# Reshaping a minibinder against nucleoside-triphosphatase HY930_04910

Target, nucleoside-triphosphatase HY930_04910: MKLLITGLPGCGKTTLCRKIIQALKDKKIGGILSEEIREGGERKGFRIVDIKTGAEGILAHVAQREGPRVGKYRVNLGDVDKFSGAMEEDCDLVIIDEVGPMELHSERFIKAVRAAFESGRNVIATIHYTSKHPLVQELKRRKDVIIYELSEANRNKVLEEILRRFQG

Starting binder, 68 residues: QLLNFRLPNLPGMSPRVQELFNQYIRAVADGDNELAESILVAILDEIGDPELFRRWYREVMAAYERSQ

The two are predicted to dock like this:
């Protein structure tokens, strides 16, 4: 089963992934999550988290001195490359939050995402509604992919439908 | 190609956010998707409020699409 969850920034994609992880604790879940880094109410960057191990790295940060720029942040390509291995670990479900503009600067990340979707494993990946990146377009064109467009109005329905697909 | 596009007058939108949306639309029109995504991240940070960002984004994009 291959799922893409699309939506505008801030629509609750990461929260949905966390709810899925919580609801499916009996499954072996791997992959990555991104989390905001905030100081005094101001967003300073994002960390990248290995779901299986809980290990944390820097996805992007205002204090990052080198790497591609996205908005006011620079991407930590070293950590993105390193954490891409989380998508290759032995598990029943790979969650990829997010196949987004920061992560897509890493060729290692792109290869790991593609390999996950080509594997026999279950995959849930989040993407930006606005993305025109070639990998994102490639994933959307797969015949075995189901796409959910997440909004404030349908978040609970989307969660319930996703969990129902794993019933059994 | 931006021949007919004008940024809608959205109450409460700061001059800085207006400028960023204009830059975003130009990047989209030029097919510079990497730049467009980077500007979009900057817009979200400048607005700060995700619900307001999504509302203004939808209004700006509706205006852009009508101009095409």
């Amino acid at each position: 089963m291959k799922l893409l969850i699309t939506g505008l920034p801030g629509c609750g994609k990461t929260t949905l992934c966390r709810k899925i992880i919580q609801a499916l604790k009996d499954k072996k879940i791997g992959g990555i999550l991104s989390e905001e880094i905030r100081e005094g109410g101001e967003r300073k960057g994002f960390r990248i988290v290995d779901i299986k191990t809980g290990a944390e790295g820097i996805l992007a940060h205002v204090a990052q001195r080198e790497g591609p720029r996205v908005g006011k942040y620079r991407v930590n390509l070293g950590d993105v490359d390193k954490f891409s291995g989380a998508m290759e670990e032995d598990c029943d479900l790979v969650i990829i939050d997010e196949v987004g503009p920061m992560e897509l600067h890493s060729e290692r990340f792109i290869k790991a995402v593609r390999a996950a979707f080509e594997s026999g494993r279950n995959v849930i990946a989040t993407i930006h509604y606005t993305s025109k990146h070639p990998l994102v377009q490639e994933l959307k064109r797969r015949k075995d992919v189901i796409i959910y467009e997440l909004s404030e109005a349908n978040r609970n329905k989307v969660l319930e439908e996703i969990l129902r697909r794993f019933q059994g | 190609q931006l021949l007919n596009f004008r940024l809608p007058n959205l109450p409460g939108m700061s001059p800085r956010v207006q400028e960023l949306f204009n830059q975003y639309i130009r990047a989209v029109a030029d097919g510079d998707n990497e730049l467009a995504e980077s500007i979009l991240v900057a817009i979200l940070d400048e607005i700060g409020d995700p619900e307001l960002f999504r509302r203004w984004y939808r209004e700006v994009m509706a205006a852009y699409e009508r101009s095409q």

The target site consists mostly of loops: one spans Leu8 to Cys11, another Arg69 to Tyr73, and a third His128 to Lys132. Nearby lie its Arg43, Phe46, His105 and Glu152. The binder faces this surface with its second and third helices, and every mutation below is in the binder. All structures and binding effects described here are computed, and none has been measured.

## Round 1: Gly38 and Thr41

With glycine in place of Ser38 and threonine in place of Val41, the predicted effect is strongly negative. In the starting design, Ser38 hydrogen-bonds to the backbone of target Gly71, and Val41 rests against target Val70, Gly71 and Tyr73. The variant cannot be placed reliably. Losing a hydroxyl, loosening the helix with glycine and making a greasy contact polar could each contribute.

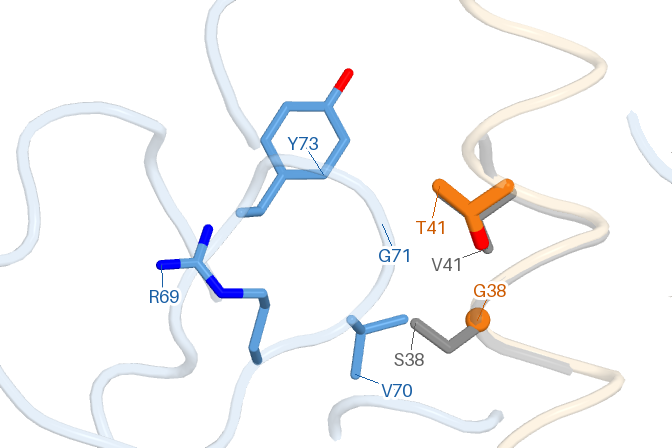
Gly38 and Thr41 overlaid on the earlier pose near target Val70, Gly71 and Tyr73, with old side chains gray, new ones orange and target residues blue. Throughout, dashed lines are the polar contacts of just the one model drawn; some don't hold up in repeat predictions, and the text doesn't count them.

## Round 2: Asp51 and Glu57

Aspartate in place of Glu51 and glutamate in place of Tyr57 have a large negative predicted effect. Glu51 only grazes target Glu152, whereas Tyr57 lies against target Leu8 and Thr130. No dependable pose emerges, perhaps because a carboxylate is a poor substitute for a ring beside leucine.

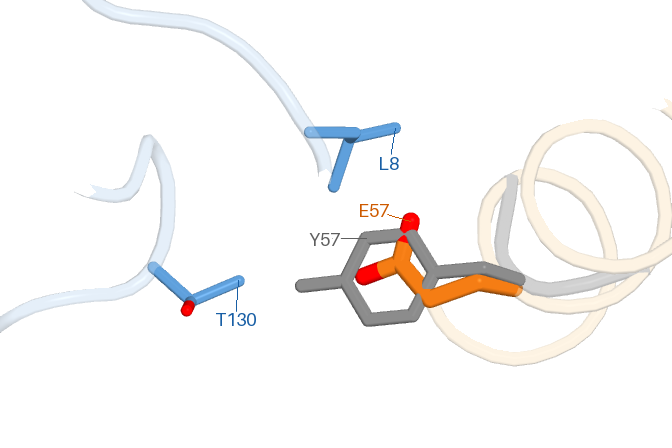
Glu57 overlaid on the earlier pose beside target Leu8 and Thr130.

## Round 3: Met54 and Leu58

Next come methionine in place of Arg54 and leucine in place of Arg58, and the predicted effect is sharply negative. Arg58 hardly reaches target Leu8. Arg54, however, touches target Leu8 and Cys11, hydrogen-bonds to the backbone of Pro9 and Gly10, and forms a salt bridge with Glu152. Methionine cannot reproduce those polar bonds, which may explain why the variant's placement is uncertain.

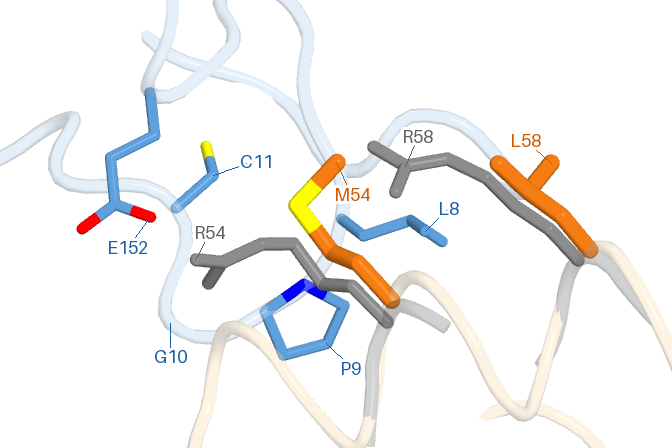
Met54 and Leu58 with target Leu8, Pro9, Gly10, Cys11 and Glu152.

## Round 4: Thr42 and Asp50

Threonine in place of Ala42 and aspartate in place of Pro50 give a positive predicted effect. Position 42 still just brushes target Gly71. Asp50 settles against target Gly10, which proline scarcely reached, and binder Leu44 now meets target Pro9. A closer fit along this loop may account for the gain. The variant becomes the current lead.

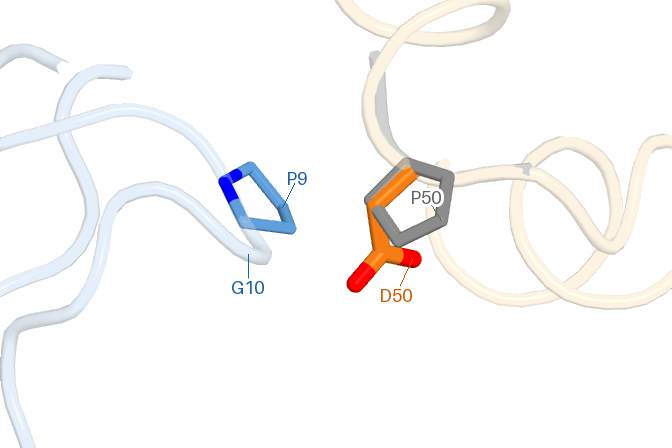
Asp50, replacing proline, beside target Pro9 and Gly10.

## Round 5: Leu34 and Ile53

For leucine in place of Glu34 and isoleucine in place of Phe53, the predicted effect is heavily negative. Leu34 lies closer against target His105 than glutamate does in the lead. But Ile53 loses phenylalanine's contact with target Pro9, and binder Arg58 slips off target Leu8. Aromatic rings pair well with proline, so the missing ring is one plausible cause.

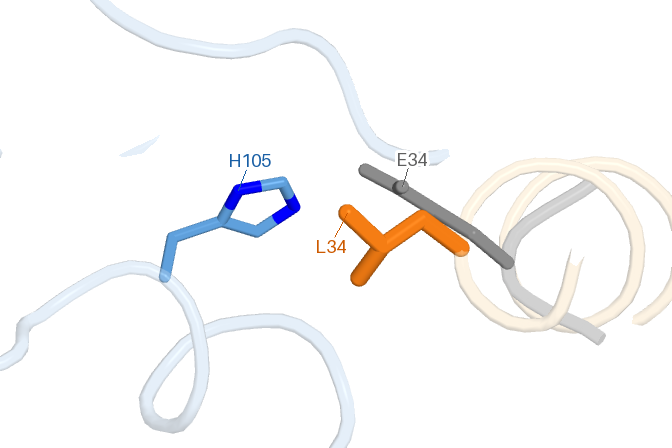
Leu34, replacing glutamate, beside target His105.

## Round 6: Phe40 and Ile41

The predicted effect of phenylalanine in place of Leu40 and isoleucine in place of Val41 is positive. Leu40 touches target Thr130, while Phe40 also reaches Pro9 and His128. Ile41 keeps target Val70 and Tyr73, trading Gly71 for Phe46, and binder Tyr57 picks up target Tyr129. The larger nonpolar side chains probably fill the space between the loops more completely. Both mutations join the current lead.

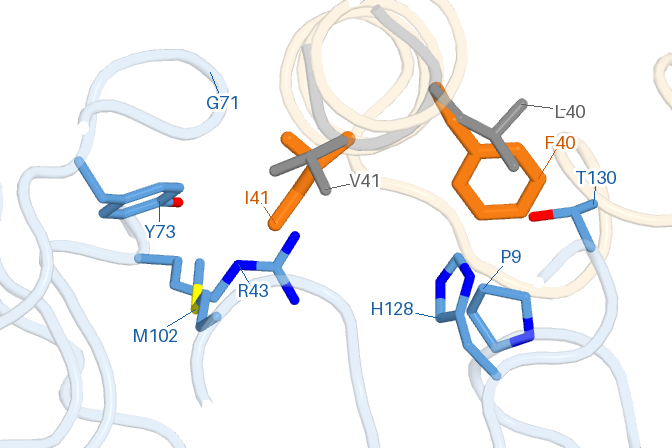
Phe40 and Ile41 among target Pro9, Gly71, Tyr73, His128 and Thr130.

## Round 7: Tyr41 and Leu54

Tyrosine in place of Ile41, together with leucine in place of Arg54, has a strongly negative predicted effect. Tyr41 keeps target Val70 but leaves Phe46 and Tyr73 for Pro101 and Met102. Leu54 retains target Leu8 while forfeiting arginine's backbone hydrogen bonds and salt bridge. Binder Asp50 swings from target Gly10 to Arg43, and binder Phe53 leaves target Pro9. As in round 3, the loss of Arg54's polar bonds is a likely cause.

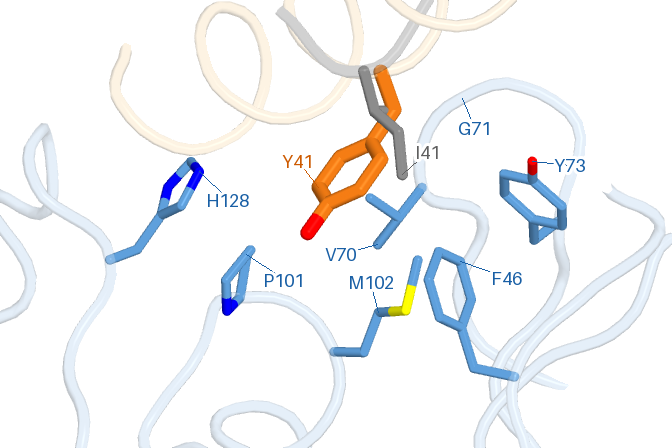
Tyr41, replacing isoleucine, among target Phe46, Val70, Tyr73, Pro101 and Met102.

## Round 8: Ala34 and Asp58

With alanine in place of Glu34 and aspartate in place of Arg58, the predicted effect is negative. Ala34 no longer reaches target His105, and Asp58 keeps only a faint touch of target Leu8. Binder Ile41 also loses target Phe46 and Val70. The shorter side chains seem to give up more than small gains elsewhere restore.

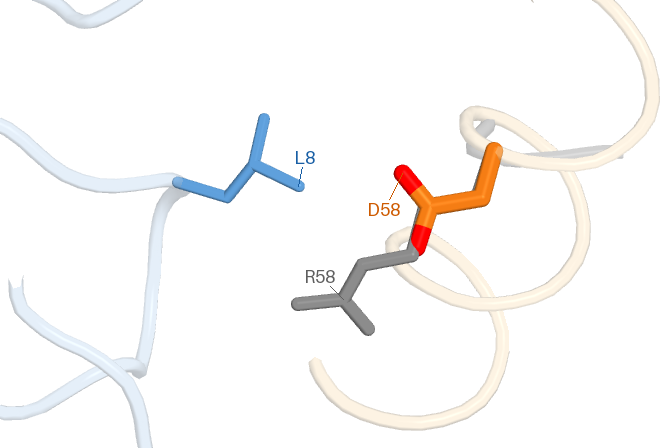
Asp58, replacing arginine, near target Leu8.

## Round 9: Leu37 and Met45

Leucine in place of Glu37 and methionine in place of Asp45 produce a large negative predicted effect. In the lead, Glu37 hydrogen-bonds to target His128 and Thr130, while Asp45 pairs with target Arg43 and hydrogen-bonds to Tyr73. The variant has no trustworthy pose, plausibly because nonpolar replacements leave these polar groups without partners.

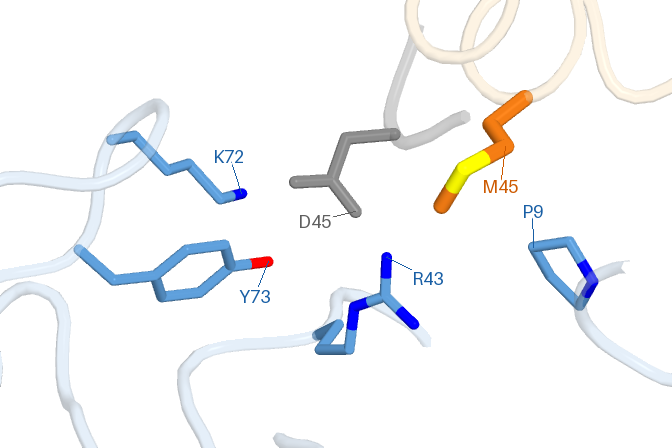
Met45 overlaid on the earlier pose near target Arg43, Lys72 and Tyr73.

## Round 10: Asp34 and Glu45

Here aspartate stands in place of Glu34 and glutamate in place of Asp45, and the predicted effect is strongly negative. Asp34 loses target His105, and binder Ile41 loses target Phe46. Yet Glu45 preserves the bonds to target Arg43 and Tyr73 and adds a salt bridge with Lys72. The contacts do not explain so large a drop, but conserving charge is evidently no guarantee.

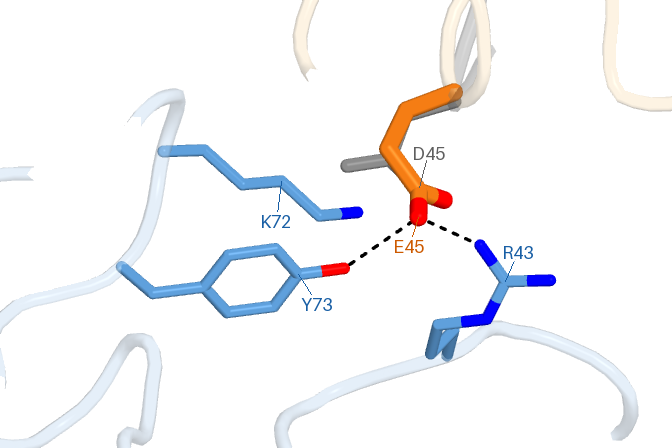
Glu45, replacing aspartate, with target Arg43, Lys72 and Tyr73.

## Round 11: Asn37 and Leu50

The predicted effect of asparagine in place of Glu37 and leucine in place of Asp50 is steeply negative. No reliable pose is found. Asparagine, shorter and uncharged, may miss Glu37's bonds to target His128 and Thr130, and leucine may fit poorly against target Gly10.

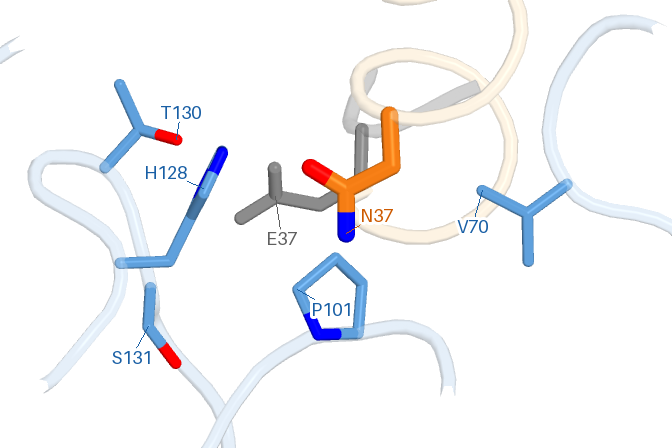
Asn37 overlaid on the earlier pose near target Pro101, His128, Thr130 and Ser131.

## Round 12: Leu42 and Trp44

Leucine in place of Thr42 and tryptophan in place of Leu44 have a positive predicted effect. Where threonine skims target Gly71, Leu42 rests on both Gly71 and Lys72. Trp44 keeps target Pro9 and extends to Arg43 and Phe46, a natural setting for a broad aromatic ring. Binder Glu34 gains a hydrogen bond to target His105, while binder Ile41 trades target Phe46 and Val70 for Gly71. Wider coverage probably drives the gain, and this pair is carried into the current lead.

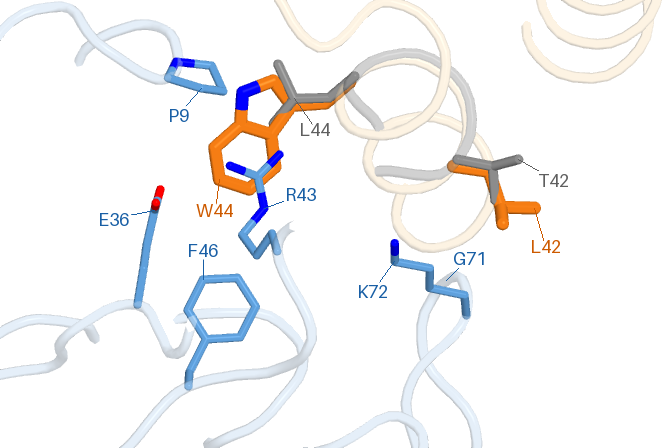
Leu42 and Trp44 with target Pro9, Arg43, Phe46, Gly71 and Lys72.

## Round 13: Phe57 and Phe58

With phenylalanine in place of both Tyr57 and Arg58, the predicted effect is neutral, so the lead stands. Phe57 keeps target Leu8 and Tyr129 and adds Thr130. Phe58 touches target Leu8 just as arginine does, suggesting that this contact needs reach more than charge.

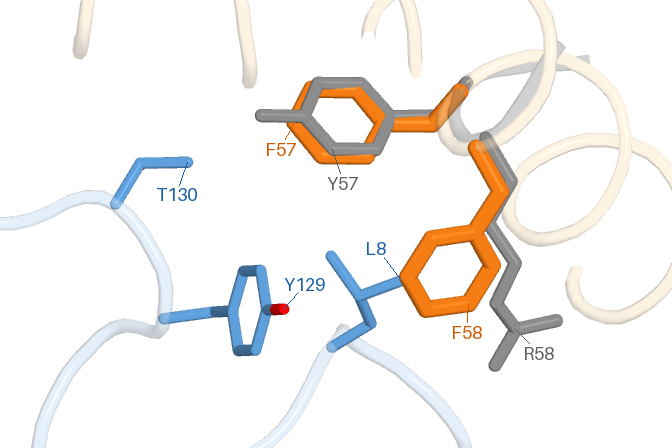
Phe57 and Phe58 beside target Leu8, Tyr129 and Thr130.

## Round 14: Lys35 and Phe57

Lysine in place of Leu35 and phenylalanine in place of Tyr57 have a negligible predicted effect. Neither residue at position 35 holds a lasting contact with the target. Phe57 sits as in the previous round, so tyrosine's hydroxyl appears dispensable.

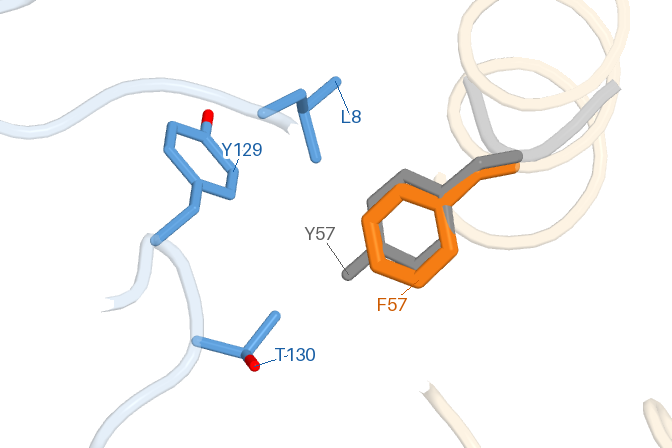
Phe57, replacing tyrosine, with target Leu8, Tyr129 and Thr130.

## Round 15: Tyr41 and Phe57

For tyrosine in place of Ile41 and phenylalanine in place of Tyr57, the predicted effect is again about neutral. Tyr41 exchanges target Gly71 and Tyr73 for Phe46, Val70, Pro101 and Met102. Phe57 trades target Tyr129 for Thr130, and binder Glu34 loses its hydrogen bond to target His105. That Tyr41 is tolerated here points to Leu54 as the problem in round 7, although the lead has changed since.

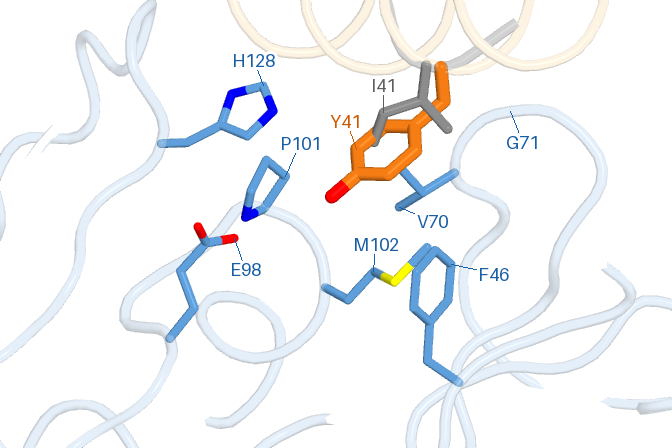
Tyr41, replacing isoleucine, among target Phe46, Val70, Pro101 and Met102.

## Round 16: Asp9 and Phe57

Aspartate in place of Asn9 and phenylalanine in place of Tyr57 leave predicted binding essentially unchanged. Binder position 9 lies in a loop and has no stable target contact in either form. Phe57 again adds target Thr130 to Leu8 and Tyr129, without evident benefit.

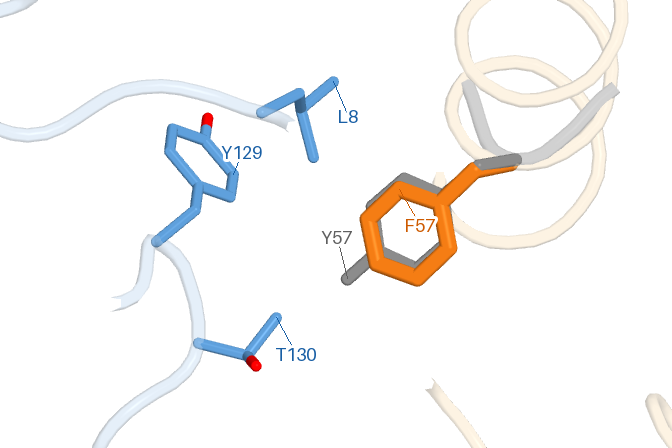
Phe57, replacing tyrosine, against target Leu8, Tyr129 and Thr130.

## The resulting design

The best design is the lead from round 12: QLLNFRLPNLPGMSPRVQELFNQYIRAVADGDNELAESIFILIWDEIGDDELFRRWYREVMAAYERSQ

It differs from the start at Phe40, Ile41, Leu42, Trp44 and Asp50. Its modelled interface is confident, and its predicted binding is far better than the starting design's.

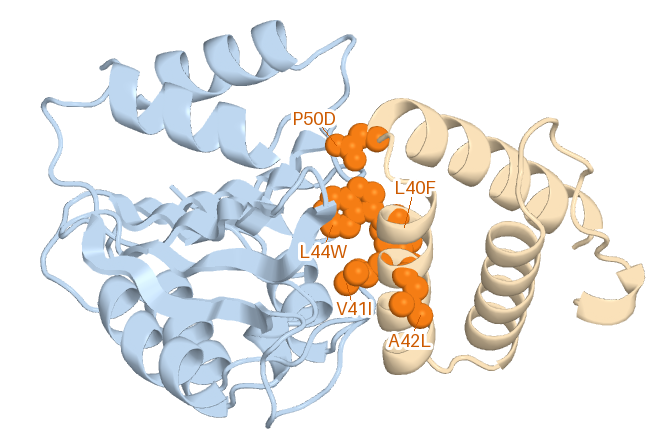
The final complex, with the target pale blue, the binder pale orange and side chains that differ from the start as orange spheres.

## What this target wants

Because mutations came in pairs, preferences at single positions are inferences. The predictions favor substantial nonpolar side chains along the binder's second helix: Phe40 against target Pro9, His128 and Thr130, Ile41 and Leu42 along the loop around target Gly71, and Trp44 against target Pro9, Arg43 and Phe46. Tyrosine also fits at 41.

They also favor keeping the polar partners. Binder Glu37 bonds to target His128 and Thr130, binder Asp45 to target Arg43 and Tyr73, and binder Arg54 to target Glu152 and the backbone of Pro9 and Gly10. Binder Glu34 reaches target His105, and binder Ser38 bonds to the backbone of target Gly71.

On the third helix, the favored pattern is Asp50 beside target Gly10, Phe53 on target Pro9, and tyrosine or phenylalanine at 57 with a long side chain at 58 against target Leu8.

The changes to avoid, by these predictions, are nonpolar replacements for the polar partners, shorter side chains at 34, 37 or 58, and loss of the rings at 53 and 57. Even exchanging aspartate and glutamate at 34 and 45 fares badly, so side-chain length deserves as much attention as charge.